Biochemist: The target is a methylmalonyl-CoA mutase domain-containing protein from Actinomycetes.

Its sequence is: MSSRVLIAKPGLDGHDRGAKIVARTLRDAGFEVVFTGIRQRVDTIVATALQEDVAVVGLSILSGAHLALTTRVVEGLRAAGAEDIAVVVGGTIPPDDVPRMKAAGAAAVFPTGTPLDAIVAQMRALTAVVPASPATP

The starting binder, a nanobody, is: QVQLVESGGGLVQAGDSLRLSCAASGRTFSTLPAGWFRQAPGKERERVASINHNSSKTDYADSVKGRFTISRDNAKRTLYLQMNTLKPEDTAVYYCAAVDVDGNYYWGQGTQVTVSS

Structural biologist: Structures and outcomes alike come from computer prediction, with nothing measured in a lab.

Biochemist: Numbering sequentially along each chain, the first trial changes the binder's Ala34 to Met, His53 to Asn and Val101 to Ile. Does that leave predicted binding unchanged?

Structural biologist: No, predicted binding goes down. His53 in CDR2 originally hydrogen-bonds to the target backbone at Ala55, Asp84 and Leu126, which the shorter Asn may struggle to reach. Ala34 in CDR1 grazes target Val130, and Val101 in CDR3 rests against target Gln122 and Leu126. The variant has no reliable pose, so the cause is uncertain.

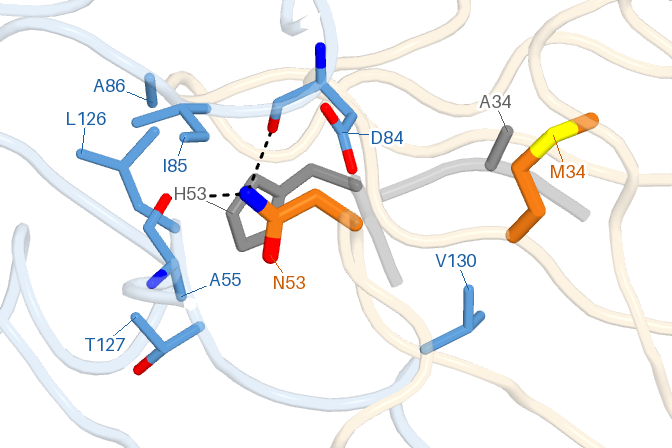
His53 to Asn and Ala34 to Met, with old side chains gray, new ones orange, and target residues including Ala55, Asp84, Leu126 and Val130 blue. Each close-up shows one of several predicted models, with close polar atoms joined by dashes; the description keeps to bonds found in a majority of the models.

Biochemist: Suppose someone changes Ala34 to Leu and Val101 to Ile. Would that be a predicted upgrade?

Structural biologist: No, a predicted downgrade, so the starting design remains the current lead. Both substitutions add hydrophobic bulk, which might crowd the nanobody's fold at position 34 or target Gln122 and Leu126 opposite position 101. The new contacts cannot be assigned with confidence.

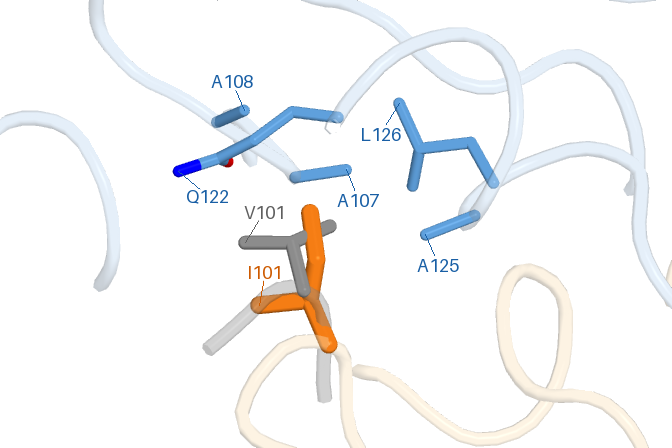
Val101 to Ile, beside target Ala108, Gln122 and Leu126.

Biochemist: With Ile51 to Asn and Asp59 to Arg, is the binder modelled as a weaker or stronger partner?

Structural biologist: Much weaker, it appears from the prediction. Both original CDR2 residues only brush target Val129, and the variant's placement is uncertain, so contacts don't explain the drop. Position 51 usually faces a nanobody's core, where a polar group could unsettle the loop.

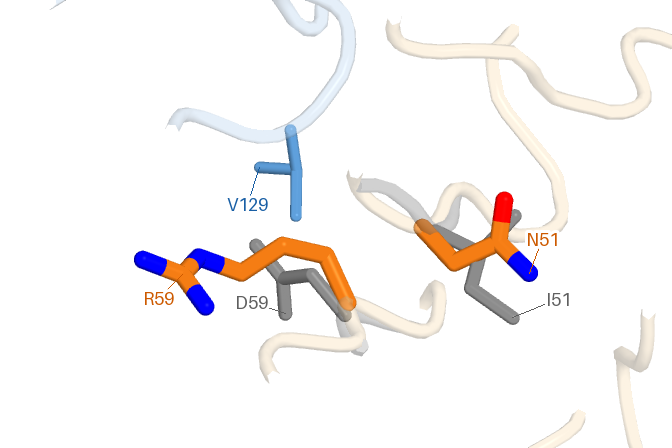
Asp59 to Arg and Ile51 to Asn, laid onto the earlier pose near target Val129.

Biochemist: Would Ala34 to Met with His53 to Tyr hurt the binder's predicted grip?

Structural biologist: Yes, it is expected to weaken binding. No dependable pose emerges, but the larger Tyr may not reproduce histidine's hydrogen bonds to the target backbone. Met34, replacing a small residue near target Val130, could also be responsible.

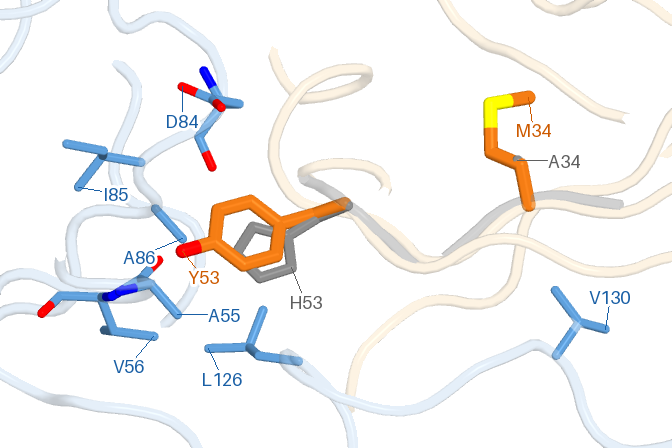
His53 to Tyr and Ala34 to Met, overlaid on the earlier pose with target Ala55, Asp84, Leu126 and Val130.

Biochemist: Do Asn52 to Thr, Lys57 to Ser and Val101 to Ile leave computed binding where it is?

Structural biologist: No, computed binding falls. In the current lead, Asn52 and Lys57 of CDR2 both hydrogen-bond to the backbone of target Thr127. Thr and Ser are still polar but may be too short, though the new arrangement is unresolved and Ile101 may contribute.

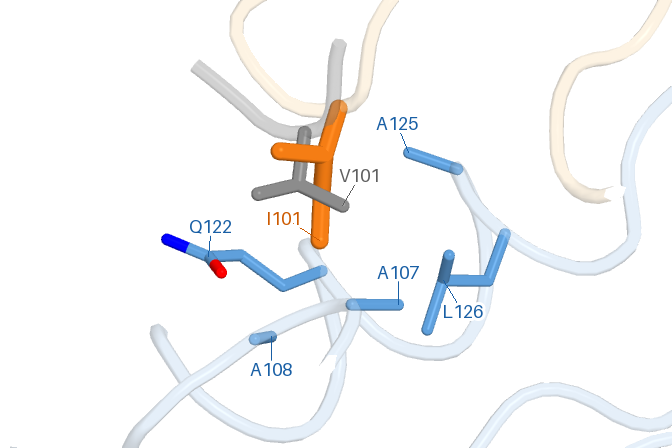
Val101 to Ile, among target Ala107, Gln122, Ala125 and Leu126.

Biochemist: Suppose the substitutions are Ser50 to Trp, Asn54 to Tyr and Val101 to Tyr. Is that a modelled upgrade?

Structural biologist: No, a large modelled downgrade. Ser50 and Asn54 in CDR2 lie against target Val130 and Asp84, respectively, while Val101 meets target Gln122 and Leu126. Aromatic rings may be too big for these spots, but there is no trustworthy pose to confirm it.

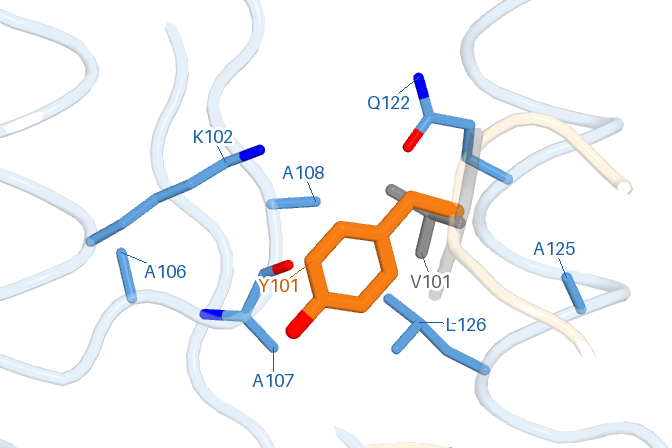
Val101 to Tyr, with target Lys102, Ala108, Gln122 and Leu126.

Biochemist: Do Asn52 to Ile and Val101 to Arg make a weaker or stronger predicted partner?

Structural biologist: Far weaker, by the prediction, and without a settled pose. An Ile side chain cannot replace the hydrogen bond from Asn52 to target Thr127. Arg also puts a long, charged group where valine touches target Leu126, plausibly a poor match for that nonpolar surface.

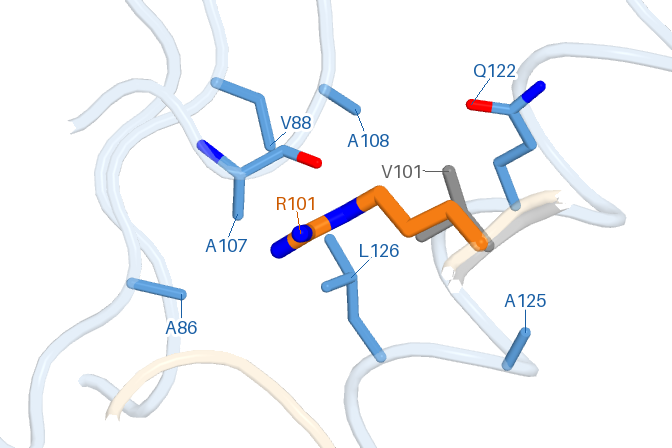
Val101 to Arg, laid onto the earlier pose near target Ala108, Gln122 and Leu126.

Biochemist: Would Arg27 to Gly and Pro33 to Gly loosen the modelled grip?

Structural biologist: Yes, modelled binding weakens. Arg27 hydrogen-bonds to the backbone of target Ala103, although it sits near the like charge of target Arg78. Pro33 nestles against target Val129 and Val130. The variant cannot be placed reliably, but lost contacts and a floppier CDR1 may outweigh any relief from repulsion.

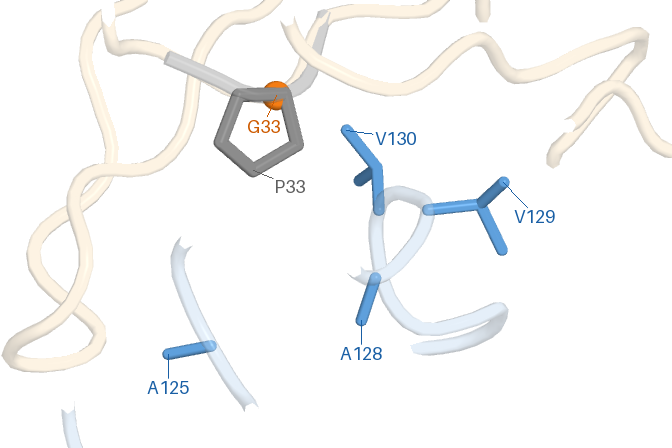
Pro33 to Gly, overlaid on the earlier pose beside target Ala128, Val129 and Val130.

Biochemist: Is expected binding unchanged by Ile51 to Thr with Asn52 to Asp?

Structural biologist: No, expected binding drops. Unlike Asn52, Asp has no side-chain hydrogen to donate, which could matter at the backbone of target Thr127. Ile51 only skims target Val129, so any effect there may be on loop support. The new geometry is too uncertain to tell.

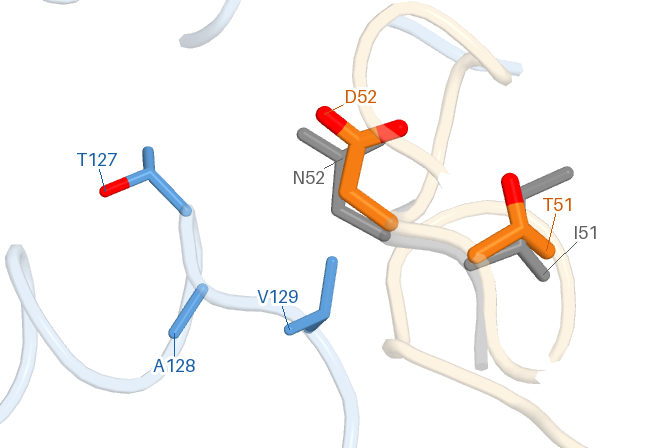
Asn52 to Asp and Ile51 to Thr, near target Thr127, Ala128 and Val129.

Biochemist: Say someone changes Ile51 to Val, Asn54 to Ser and Tyr105 to Lys. Would predicted binding get an upgrade?

Structural biologist: No, the prediction is a downgrade. Tyr105 in CDR3 lies against target Val130 and Pro134, nonpolar partners that probably suit a ring better than a charged chain. Shortening Asn54 might also cost its contact with target Asp84, although no clear pose shows this.

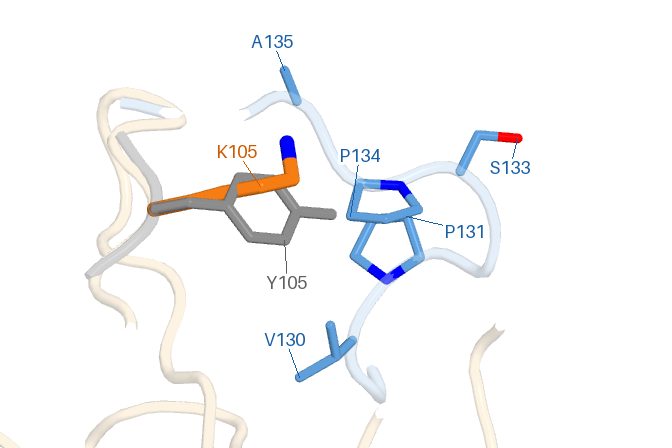
Tyr105 to Lys, with target Val130, Pro131, Ser133 and Pro134.

Biochemist: Is the variant with Arg27 to Asn and Gly35 to Thr computed to be weaker or stronger?

Structural biologist: Much weaker, as computed, with its position on the target unclear. Asn may fall short of the backbone of target Ala103, which Arg27 reaches. Gly35 in CDR1 scarcely meets target Val130, and a branched, polar Thr might fit awkwardly there.

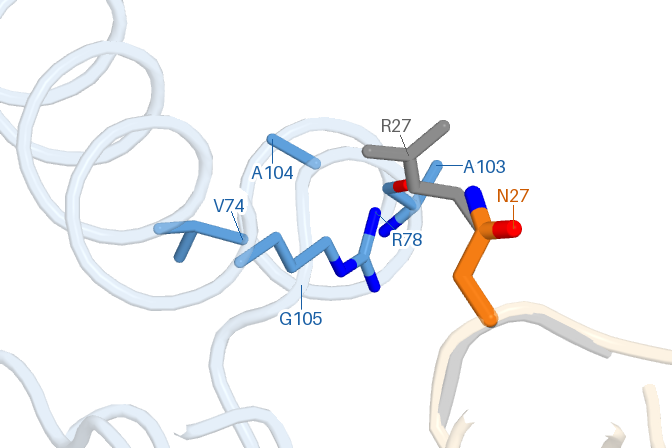
Arg27 to Asn, laid onto the earlier pose near target Arg78 and Ala103.

Biochemist: Would Thr28 to Ile, Thr31 to Ile and Asn52 to Ser hurt the predicted grip?

Structural biologist: No, they are predicted to improve it, and this becomes the current lead. Ile31 in CDR1 keeps threonine's contacts with target Ala86 and Ala107, whose methyl groups may prefer a hydrophobic neighbour. Ile28 loses faint contacts with target Lys102 and Ala106, and Ser52 gives up the hydrogen bond to target Thr127.

Elsewhere, binder Pro33 gains packing with target Ala128, binder His53 does so with target Ala55, and binder Asp102 forms a salt bridge with target Lys102. No single substitution can take the credit.

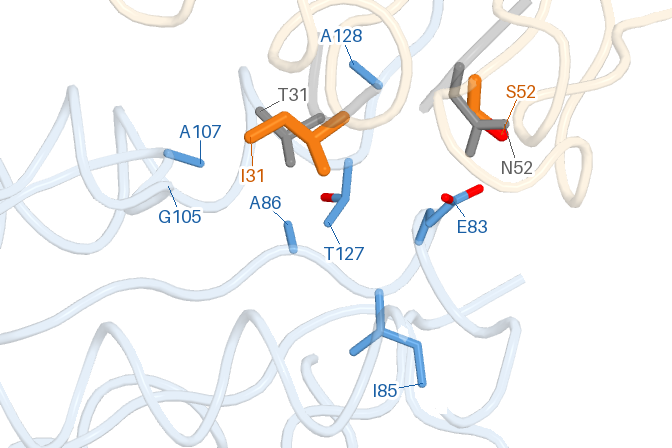
Thr31 to Ile and Asn52 to Ser, with target Ala86, Ala107, Thr127 and Ala128.

Biochemist: On that design, do Ser30 to Phe and Lys57 to Arg leave modelled binding unchanged?

Structural biologist: No, modelled binding goes up, and both are carried forward. Ser30 in CDR1 grazes target Glu83 and Asp84, whereas Phe30 finds no steady partner. Lys57 hydrogen-bonds to target Ser3 and Thr127, while the longer Arg bonds to the backbone of target Met1 instead.

Binder Pro33 shifts from target Val130 to Leu126, and the binder's framework residues Phe37 and Arg47 pick up target Pro134 and Pro131, respectively. That packing may outweigh losing the Ile31 contact with target Ala107 and the His53 hydrogen bond to target Asp84.

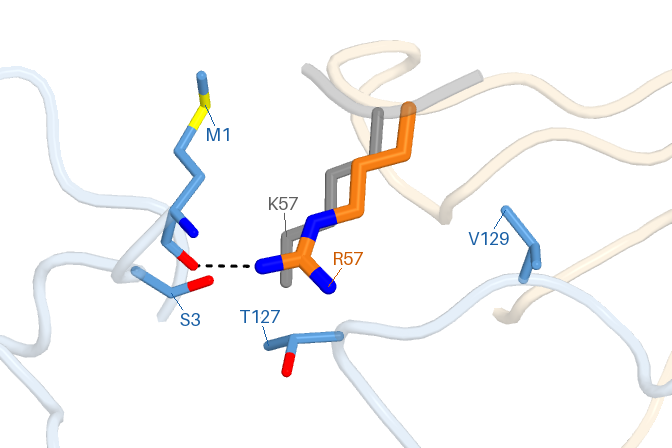
Lys57 to Arg, with target Met1, Ser3, Thr127 and Val129.

Biochemist: Suppose the next trial takes Ile28 to Thr and Ile51 to Asn. Is an upgrade expected?

Structural biologist: No, a downgrade is expected, so neither stays. Thr28 gains contact with target Gly105, and Asn51, like Ile, hardly touches the target. Some contacts appear, including a hydrogen bond from binder Ser50 to the backbone of target Val130, but binder Arg47 leaves target Pro131 and binder Asn74 loses its hydrogen bond to target Asp84. These mixed changes give no clear explanation, though a polar residue at position 51 may support CDR2 poorly.

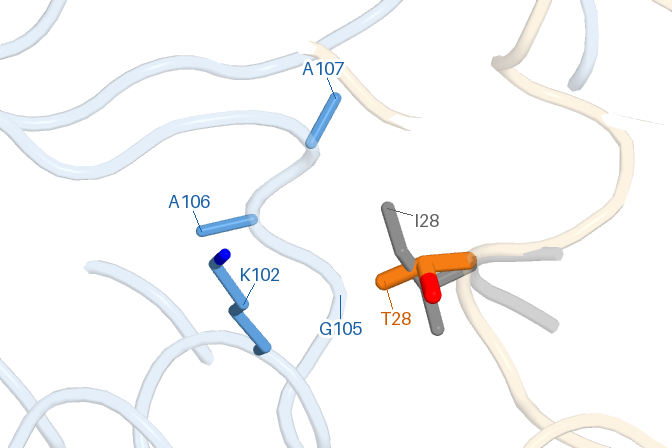
Ile28 to Thr, near target Lys102, Gly105 and Ala106.

Biochemist: With Gly35 to Pro and Asp102 to Glu, is the binder a weaker or stronger predicted partner?

Structural biologist: Stronger, the prediction suggests, making this the current lead. Where Gly35 only brushes target Val130, Pro35 sets its nonpolar ring against target Pro131. In CDR3, Glu102 gives up aspartate's salt bridge to target Lys102 and hydrogen bond to target Gln122.

Contacts along the target's tail also rearrange. Binder Ser50 and Arg57 engage target Val129, and binder Asp59 meets target Val130, while Phe37 and Arg47 of the binder lose some contacts. A better-seated tail may explain the gain, but the substitutions are not tested separately.

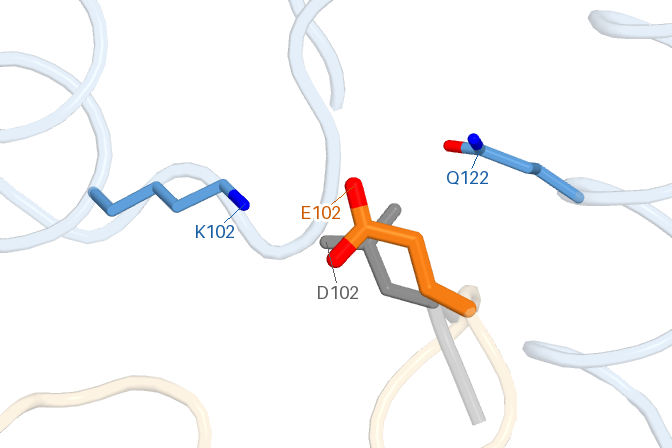
Binder Asp102 to Glu, beside target Lys102 and Gln122.

Biochemist: Would Pro35 to Leu and Arg57 to Pro hurt the computed grip?

Structural biologist: Yes, computed binding weakens sharply, leaving no credible pose. Leu may not match the compact fit of Pro35 against target Pro131. Proline at position 57 removes the long side chain lying on target Val129 and could distort the CDR2 backbone.

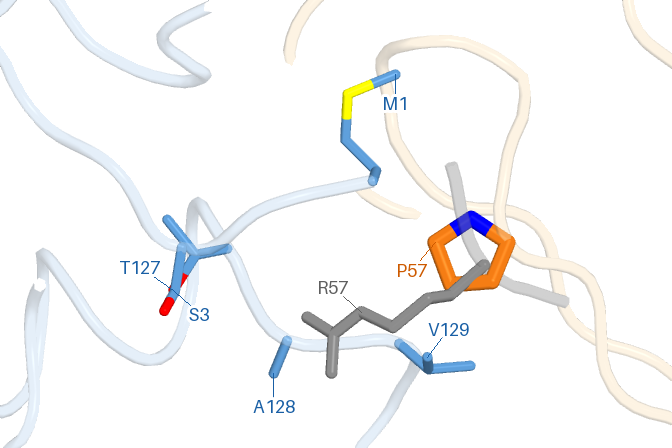
Arg57 to Pro, with target Met1, Ser3, Thr127 and Val129.

Biochemist: Do Ile28 to Thr, His53 to Arg and Val101 to Ile leave predicted binding as it is?

Structural biologist: No, predicted binding falls a long way. His53 hydrogen-bonds to the backbone of target Ala55 and touches target Thr127, whereas Arg bonds to the target backbone at Glu83 and Asp84 and leans on target Ala86. Thr28 loses the contact Ile28 now has with target Gly105, and Ile101 loses valine's contact with target Ala108. Binder Ile31 also parts from target Ala86. The new hydrogen bonds, and new packing by binder Leu32, apparently cannot make up for the disturbed fit.

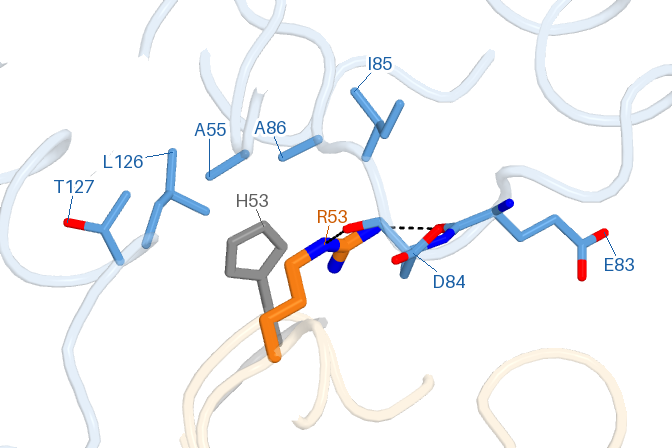
His53 to Arg, among target Ala55, Glu83, Asp84, Ala86 and Thr127.

Biochemist: Suppose someone changes Arg27 to Pro, Asn54 to Ser and Asp59 to Asn. Would that upgrade modelled binding?

Structural biologist: No, it is modelled as a steep downgrade. Arg27 now only skims target Ala103, but proline could bend CDR1. The other substitutions might disturb the fit of Asn54 against target Asp84 and Asp59 against target Val130. Without a reliable pose, the cause stays open.

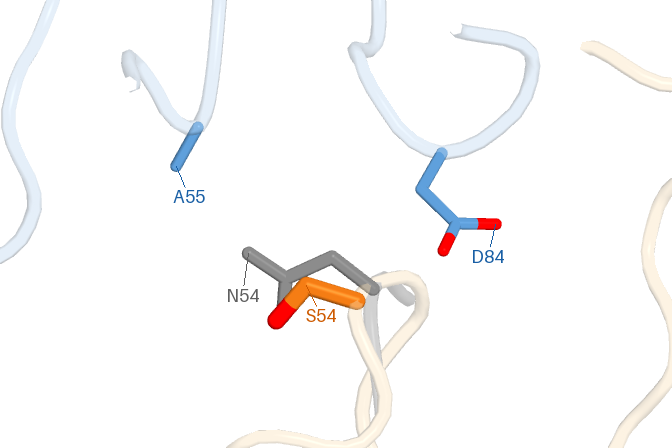
Asn54 to Ser, overlaid on the earlier pose near target Ala55 and Asp84.

Biochemist: Which design comes out best overall?

Structural biologist: The one carrying Thr28 to Ile, Ser30 to Phe, Thr31 to Ile, Gly35 to Pro, Asn52 to Ser, Lys57 to Arg and Asp102 to Glu. Its predicted binding is far better than the starting design's, and its interface is modelled with confidence.

Its sequence is: QVQLVESGGGLVQAGDSLRLSCAASGRIFFILPAPWFRQAPGKERERVASISHNSSRTDYADSVKGRFTISRDNAKRTLYLQMNTLKPEDTAVYYCAAVDVEGNYYWGQGTQVTVSS

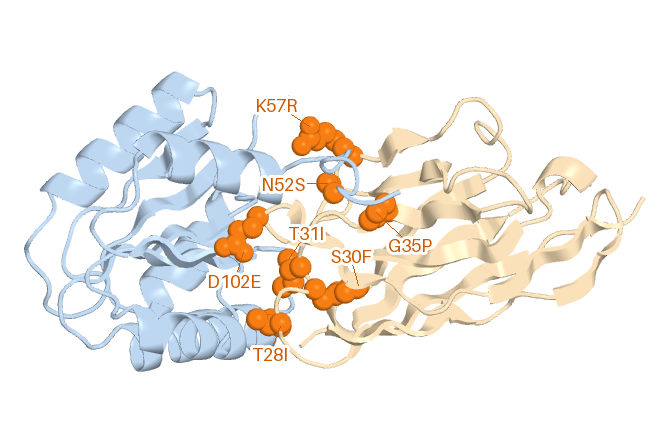
The whole final complex, with the target pale blue, the binder pale orange and side chains that differ from the start as orange spheres.

Biochemist: So what does this target want from a binder?

Structural biologist: The predictions favor a largely nonpolar cradle for its valine- and proline-rich tail. Binder Pro35 and Val99 meet target Pro131, and the binder's aromatic Phe37, Tyr105 and Trp107 gather around target Pro134. Binder Arg47, Arg57 and Asp59 lie along target Val129 and Val130, while binder Ser50 and Tyr105 hydrogen-bond to the tail's backbone.

On the target's body, they favor aliphatic side chains: Ile28 on target Gly105, Ile31 on target Ala86, Pro33 on target Leu126 and Ala128, and a compact Val101 on target Ala108, Gln122 and Leu126. The binder's polar anchors are His53, bonded to the backbone of target Ala55, and Asn54 and Asn74 beside target Asp84. The salt bridge to target Lys102 appears dispensable.

The predictions disfavor variants that replace the binder's His53 or Asn54, enlarge its Ala34, Ser50 or Val101, or make its Ile51 polar. Every trial combines substitutions, so these are inferences, but they point toward snug packing and backbone hydrogen bonds, and away from extra bulk where a small side chain already fits.